Changing a nanobody's interface with an ERCC4 domain-containing protein

Target, an ERCC4 domain-containing protein from the TACK group: MEEVVQKIVIDTREPEEIADLLHGAGIGVEKRQLSVGDYVIDSETAVERKTASDFVRSLFDGRLLDQCSRLSSAYPNALLIVEGNFGEEVIWRENPRAFWGALVALYMEKRVIPFFTPSKEQTANLLVVLAKRRWERREVKLQIRQKPRVLSLREKQLYVVQGLPSVGTELAERLLRHFGSVRSVMKASESELMAVDGIGKTKASTISSLLDAPFEGWSSEQKKLLEV

Starting nanobody: QVQLVESGGGLVQAGGSLRLSCVVSGSIPDLYAIGWYRQAPGKQRELVAAIFEDGFTLYVDSVKGRFTISKDNAKKTVYLQMNSLKPEDTADYFCNLMSIGHLSHRVWGQGTQVTVSS

Computed backbone of the complex, before any changes:
Amino acid sequence: MEEVVQKIVIDTREPEEIADLLHGAGIGVEKRQLSVGDYVIDSETAVERKTASDFVRSLFDGRLLDQCSRLSSAYPNALLIVEGNFGEEVIWRENPRAFWGALVALYMEKRVIPFFTPSKEQTANLLVVLAKRRWERREVKLQIRQKPRVLSLREKQLYVVQGLPSVGTELAERLLRHFGSVRSVMKASESELMAVDGIGKTKASTISSLLDAPFEGWSSEQKKLLEV
Amino acid sequence: QVQLVESGGGLVQAGGSLRLSCVVSGSIPDLYAIGWYRQAPGKQRELVAAIFEDGFTLYVDSVKGRFTISKDNAKKTVYLQMNSLKPEDTADYFCNLMSIGHLSHRVWGQGTQVTVSS
Repeated sequence: MEEVVQKIVIDTREPEEIADLLHGAGIGVEKRQLSVGDYVIDSETAVERKTASDFVRSLFDGRLLDQCSRLSSAYPNALLIVEGNFGEEVIWRENPRAFWGALVALYMEKRVIPFFTPSKEQTANLLVVLAKRRWERREVKLQIRQKPRVLSLREKQLYVVQGLPSVGTELAERLLRHFGSVRSVMKASESELMAVDGIGKTKASTISSLLDAPFEGWSSEQKKLLEV
Repeated sequence: QVQLVESGGGLVQAGGSLRLSCVVSGSIPDLYAIGWYRQAPGKQRELVAAIFEDGFTLYVDSVKGRFTISKDNAKKTVYLQMNSLKPEDTADYFCNLMSIGHLSHRVWGQGTQVTVSS
């Protein structure tokens, strides 16, 4: 039996200490020479790791922007971990706006999200949490309702009608017997639905609201954020 | 649009001095760093010194104590005073403006040649 082995792919140039910490936390590790990113969680999520001092050097030599640009171009979820004590870097003590300005630019221009860790131990903890969150989501996706494998035509019709709110097996059968087809059930008015035993005003209103509502590309909450 | 124009390069004997100027024109961002970089033949361009909008300066180790970066905000000019020049300082010198809030908005000058003879 083959199982999907979930693992973090680590660039071979990364410290062994982080790989060891991940292994000790029960996380699968594969080392590979990576052209983009230092840690790859899945096809959508990857991480660039920089020490606090290398962040400074890479800012001035242009590597920071280049590496972050490549990361965000390759992965929709692009993260930057800046590891270490920023308070010990003279440039950040003496010019904190340059530090924050660079981070703001990386987010605003490249959609790279910075995280800060004080040590390799905490970098490993962050990677564990990120991987577990991503791997759980990948396993729980796609179907709002399980599709049946093999059904007769009658069973297919009952399955479709059971998708209506508050409509179980018995009520779906009553609806189909009353209206004669799935299409007729879906076209029924609120008052026509109420003629069926087991459907009162509340159920009929709920069914009608579902059937009549336009399908929107934005959620109600998102639309409210766009209103002036 | 920001433009940078370097001047002040030339030929100088070892132990001598030169002052490079970088004149900045156009709309200068509120948060910036202006750096002097150099590129010797066959080598990669490297940072030499930088100055931030608030006057904070930094230098690479090879030039500390010999080079001084400064600015004159009224003239929109950044200077690199180079003293005790060595043959290994021979390079094309470039001025660069980096907008801290917009990192993709880096602007380079055309460069000025410095040759230090022994």

The site was mostly helical. Target Phe60 sat among binder Ala33, Leu47, Ala50, Phe52, Leu58 and Met98, with binder Tyr37 and Arg106 hydrogen bonding to its backbone. The binder's CDR2 loop lay against target Val90, Ile91, Glu94 and Asn95, while CDR3 ran across a nonpolar patch to target Glu109. Numbering is sequential along each chain, not by an antibody scheme.

All structures and binding changes here came from a computational model, and none was measured. Each candidate was built on the best design so far, called the baseline.

The A33L, L103F, R106N candidate underperformed the baseline in predicted binding. Binder Ala33 had touched target Phe60, Leu103 had filled the patch around target Leu59, Leu65 and Ala105, and Arg106 had hydrogen bonded to the target backbone. Crowding or the shorter reach of asparagine could have hurt, but the model could not place this variant reliably.

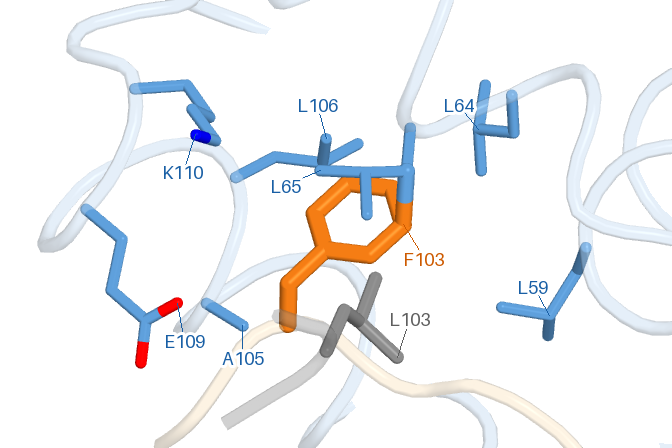
L103F near target Leu59, Leu65, Ala105 and Glu109, with the old side chain gray, the new one orange and target residues blue. Dashes in these pictures mark polar contacts in a single prediction; some don't hold up in repeat predictions, and the text doesn't count them.

For I100F, the model predicted improved binding. Isoleucine had rested on target Ala98 and Gly101. Phenylalanine kept those contacts, reached target Leu59 and added a backbone-to-backbone hydrogen bond with target Ala102, although binder Ala50 lost contact with target Phe60. The larger ring probably covered this nonpolar surface better. This became the baseline.

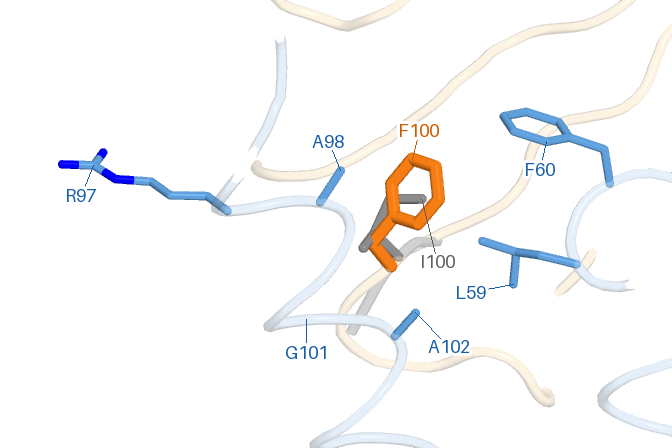
I100F beside target Leu59, Ala98, Gly101 and Ala102.

Swapping in L58R, M98H and L103V was predicted to leave a far weaker binder. Binder Leu58 and Met98 had flanked target Phe60, and Leu103 had reached target Leu59 and Leu65. No dependable structure emerged, but adding polar groups and shortening a leucine plausibly spoiled the hydrophobic fit.

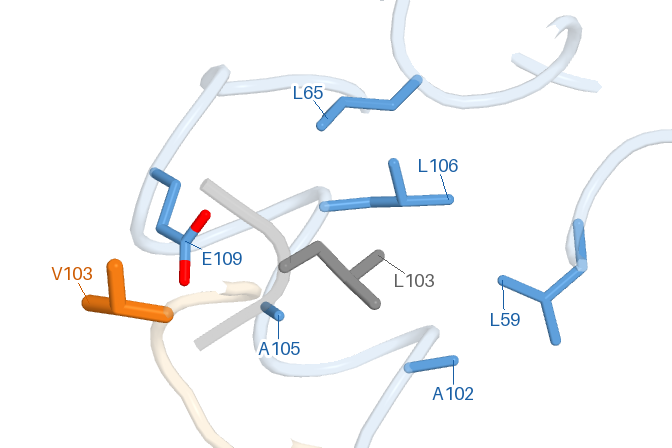
L103V laid onto the earlier design's pose, near target Leu59, Leu65 and Ala105.

The binder bearing H102V and R106Q was expected to stick far worse than the baseline. Binder His102 had only grazed target Ala105 and Glu109, whereas Arg106 had hydrogen bonded to the backbone of target Leu59 and Phe60. Glutamine may have been too short to do the same, though the pose was uncertain and neither change was tried alone.

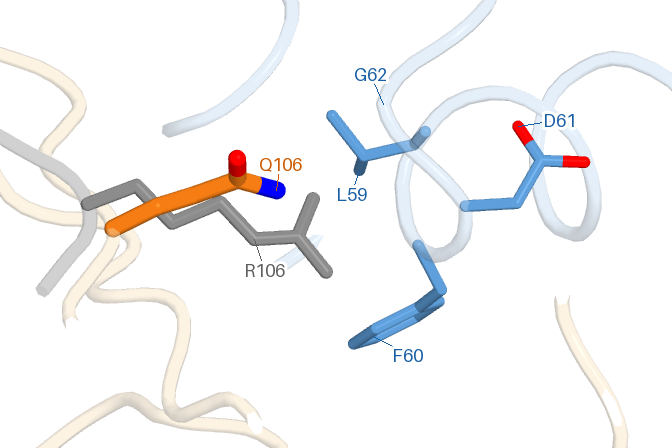
R106Q beside target Leu59, Phe60, Asp61 and Gly62.

Predicted binding for M98F with L103P fell far below the baseline. Binder Met98 had lain against target Leu59 and Phe60, and the Leu103 backbone had hydrogen bonded to target Glu109. Proline lacks an amide hydrogen and restricts loop shape, while phenylalanine is less adaptable than methionine. Either could have mattered, and there was no trustworthy pose to check.

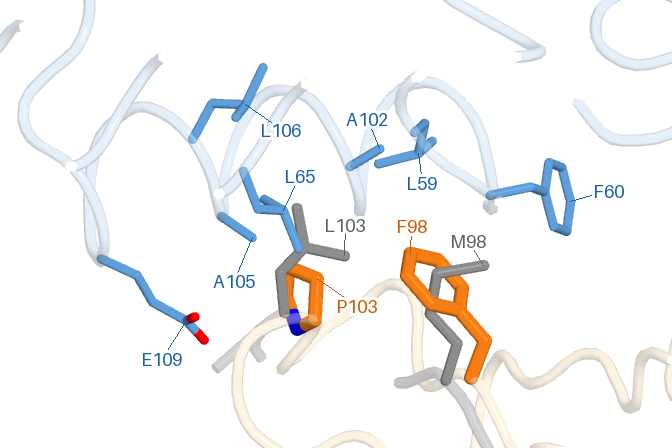
L103P and M98F with target Leu59, Phe60, Leu65 and Glu109.

Model output for L31N indicated improved binding. In CDR1, leucine had merely brushed target Arg97. Asparagine settled against that residue and hydrogen bonded to the backbone of target Arg97 and Ala98, while binder Phe100 gained contact with target Phe60. A small amide apparently made use of backbone groups that leucine could not. The change was carried forward.

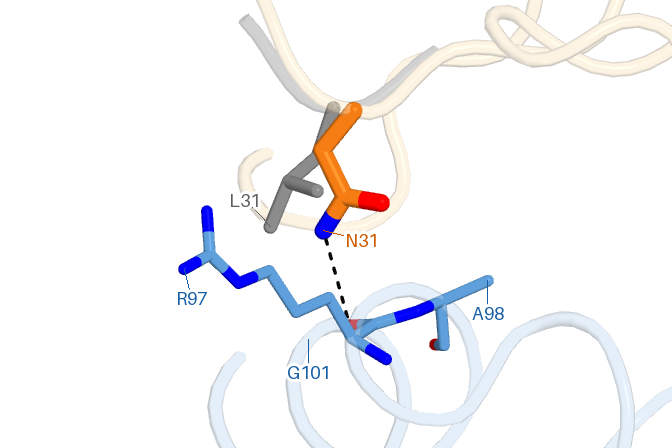
L31N next to target Arg97, Ala98 and Gly101.

Introducing F52W left a much weaker binder in the prediction. Phenylalanine had contacted target Phe60, Ile91, Asn95 and Ala98. Tryptophan gained a hydrogen bond to target Asn95 but lost contact with target Ile91, as did binder Leu58. The bigger ring seemed to disturb packing that was worth more than the new bond.

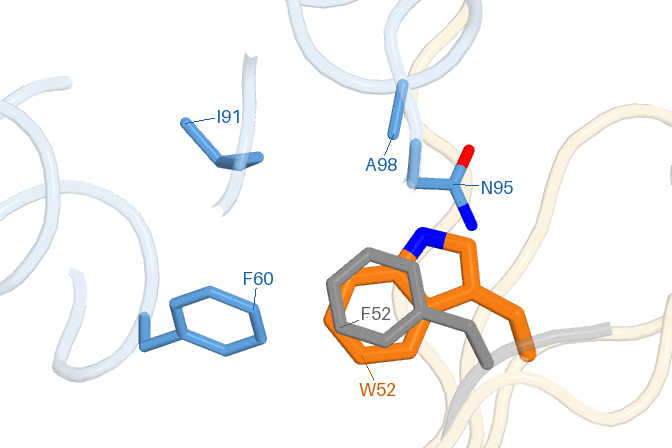
F52W among target Phe60, Ile91, Asn95 and Ala98.

With N31L, F100I and G101N, the binder was predicted to hold on far less well than the baseline. This undid both accepted changes, removing the amide that bonded to target Arg97 and Ala98 and the ring that reached target Leu59 and Phe60. That probably explained much of the loss. Binder Gly101 had made only glancing contacts, and without a reliable pose its share remained unclear.

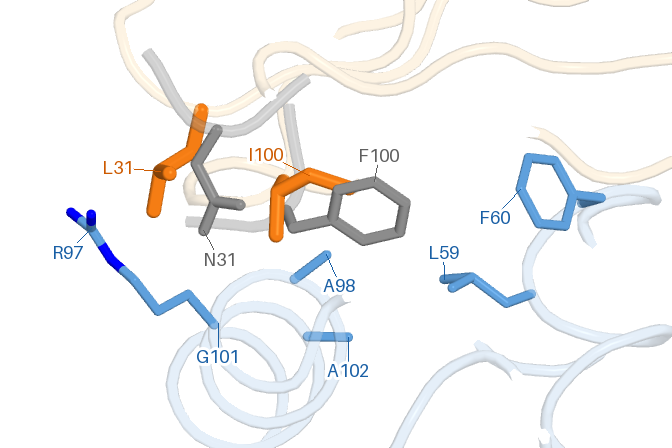
F100I and N31L near target Leu59, Phe60, Arg97 and Ala98.

The P29S, D54N candidate outperformed the baseline in computed binding. Binder position 29 had no persistent target contact before or after. Binder Asp54 had scarcely met target Glu94 and Asn95, but Asn54 hydrogen bonded to the backbone of the former and to the latter. Removing a negative charge beside a glutamate was a likely benefit, though it was not isolated. CDR3 contacts also shifted: binder Gly101 gained a backbone bond with target Gly101, while binder Phe100 lost its contacts with target Leu59, Phe60 and Ala102. Both changes were kept.

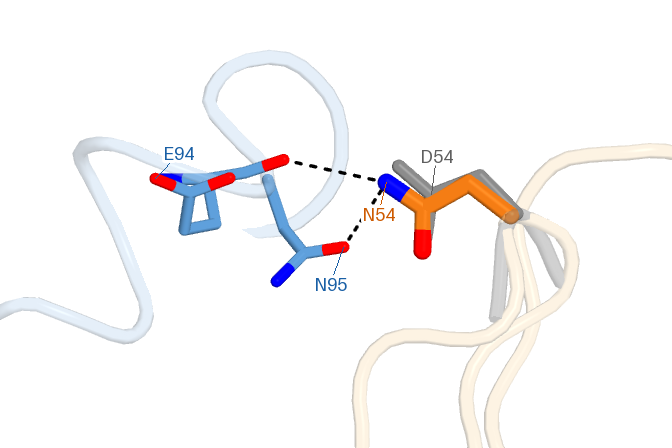
D54N beside target Glu94 and Asn95.

For F52I with L103Q, the model reported severely impaired binding. The changes removed the ring between target Phe60 and Ile91 and put a polar amide where leucine had met target Leu59 and Leu65. Both could have cost hydrophobic packing, but the new arrangement was too uncertain to read.

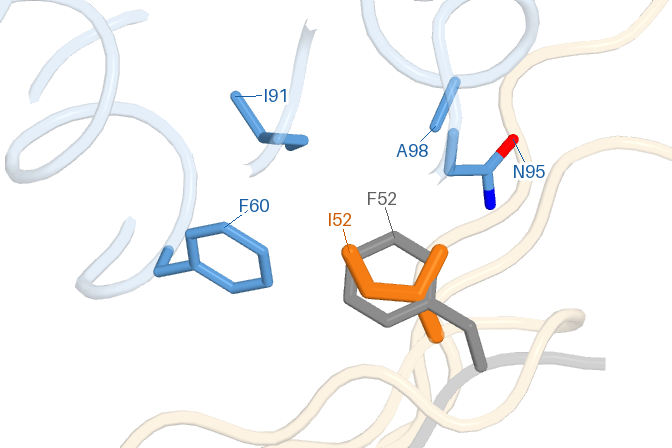
F52I with target Phe60, Ile91, Asn95 and Ala98.

Swapping in I34L was predicted to leave about as good a binder. Neither side chain made steady contact with the target, which fitted a neutral exchange between similar residues. The baseline kept Ile34.

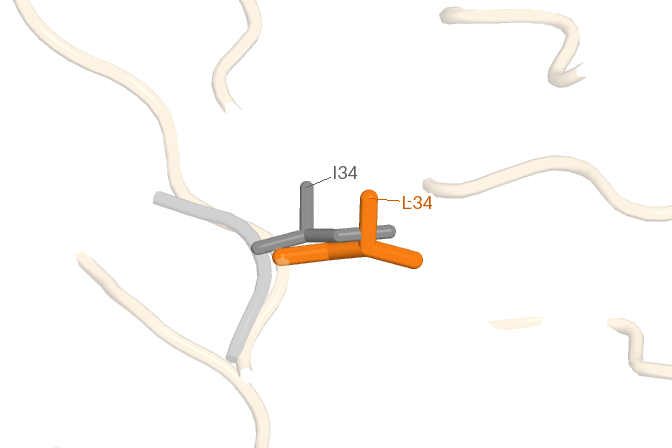
I34L, with no target residue close enough to be drawn.

The binder bearing L58I, G101Y and H105N was expected to stick better than the baseline. Binder Ile58 touched target Phe60 and Ile91 just as leucine had, and binder position 105 still had no steady contact. Binder Tyr101 only skimmed target Glu109 and gave up the backbone bond to target Gly101, which binder Phe100 also stopped touching. These contacts did not explain the gain. All three changes entered the baseline.

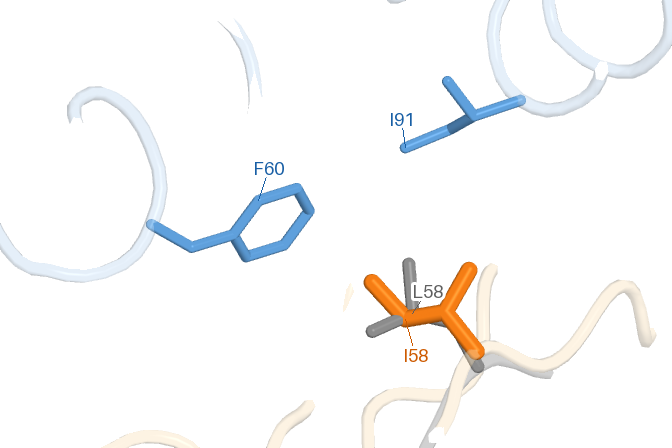
L58I beside target Phe60 and Ile91.

The L103H variant's modelled binding fell short of the baseline. Like leucine, histidine contacted target Leu59, Leu65, Ala102 and Ala105, and its backbone bonded to target Glu109. Since the partners were unchanged, the likely cost was placing a polar ring in nonpolar surroundings.

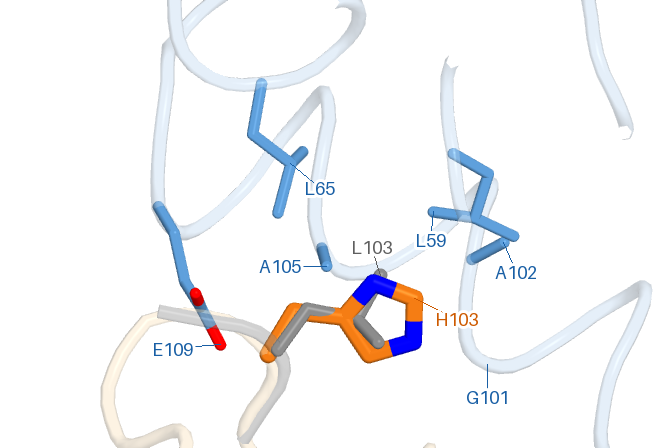
L103H among target Leu59, Leu65, Ala102, Ala105 and Glu109.

The prediction for S104L was impaired binding. Serine had hydrogen bonded to target Glu109 through both backbone and side chain. Leucine kept the backbone bond and leaned on target Glu109 and Lys110, but packing against charged residues apparently did not make up for the lost hydroxyl.

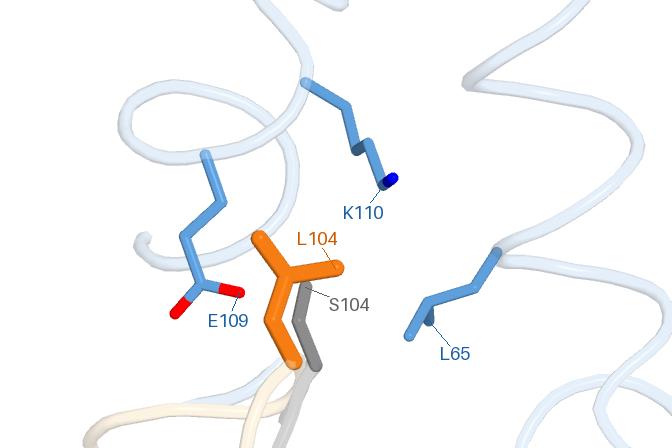
S104L near target Leu65, Glu109 and Lys110.

Putting in N31I and F100Y gave a far weaker predicted binder. Isoleucine could not supply the side-chain hydrogen bonds that binder Asn31 had made to target Arg97 and Ala98, and tyrosine added a hydroxyl to the ring resting on target Ala98. The model found no convincing placement, so either might have been responsible.

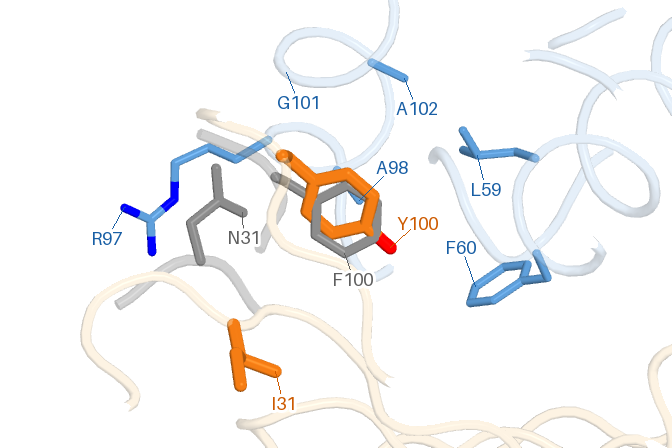
F100Y and N31I with target Phe60, Arg97, Ala98 and Gly101.

The candidate carrying F52W, N54S and F100L was predicted to bind far worse than the baseline. F52W had already been very costly alone. Serine may also have missed binder Asn54's bonds to target Glu94 and Asn95, and leucine offered target Ala98 less surface, but the pose was too doubtful to confirm this.

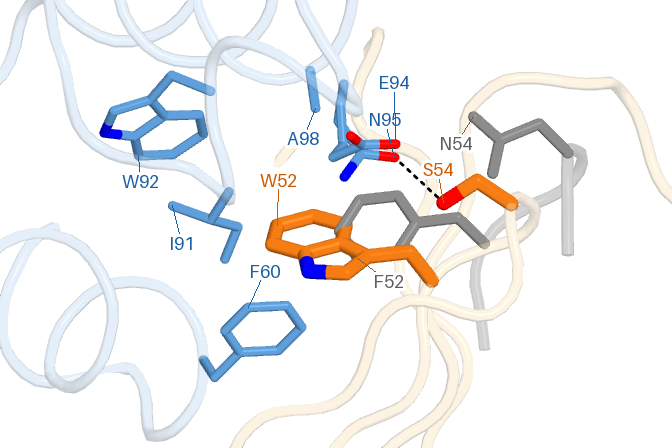
F52W and N54S near target Phe60, Ile91, Glu94 and Asn95.

The best design overall carried P29S, L31N, D54N, L58I, I100F, G101Y and H105N. It was predicted to bind far better than the starting nanobody, with a confidently modelled interface.

Final sequence: QVQLVESGGGLVQAGGSLRLSCVVSGSISDNYAIGWYRQAPGKQRELVAAIFENGFTIYVDSVKGRFTISKDNAKKTVYLQMNSLKPEDTADYFCNLMSFYHLSNRVWGQGTQVTVSS

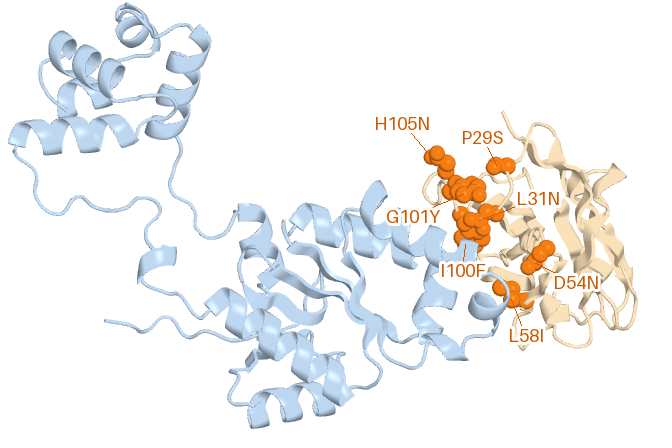
The whole final complex, with the target pale blue, the binder pale orange and side chains that differ from the start as orange spheres.

Taken together, the predictions favored a close hydrophobic fit around target Phe60 and Ile91, supplied by binder Tyr37, Leu47, Phe52, Phe56, Ile58 and Met98. Single changes supported phenylalanine over tryptophan at binder position 52, phenylalanine over isoleucine at 100, and leucine over histidine at 103, facing target Leu59 and Leu65.

Around that core, they favored polar side chains with specific partners: binder Asn31 for the backbone of target Arg97 and Ala98, and binder Ser104 for target Glu109. Binder Asn54, facing target Glu94 and Asn95, and binder Arg106, reaching the target Phe60 backbone, fitted the same pattern, although they were only changed in combinations. The things to avoid, on these predictions, were extra bulk at binder position 52, replacing Leu103, and trading the hydrogen bonding side chains at 31 and 104 for hydrophobic ones.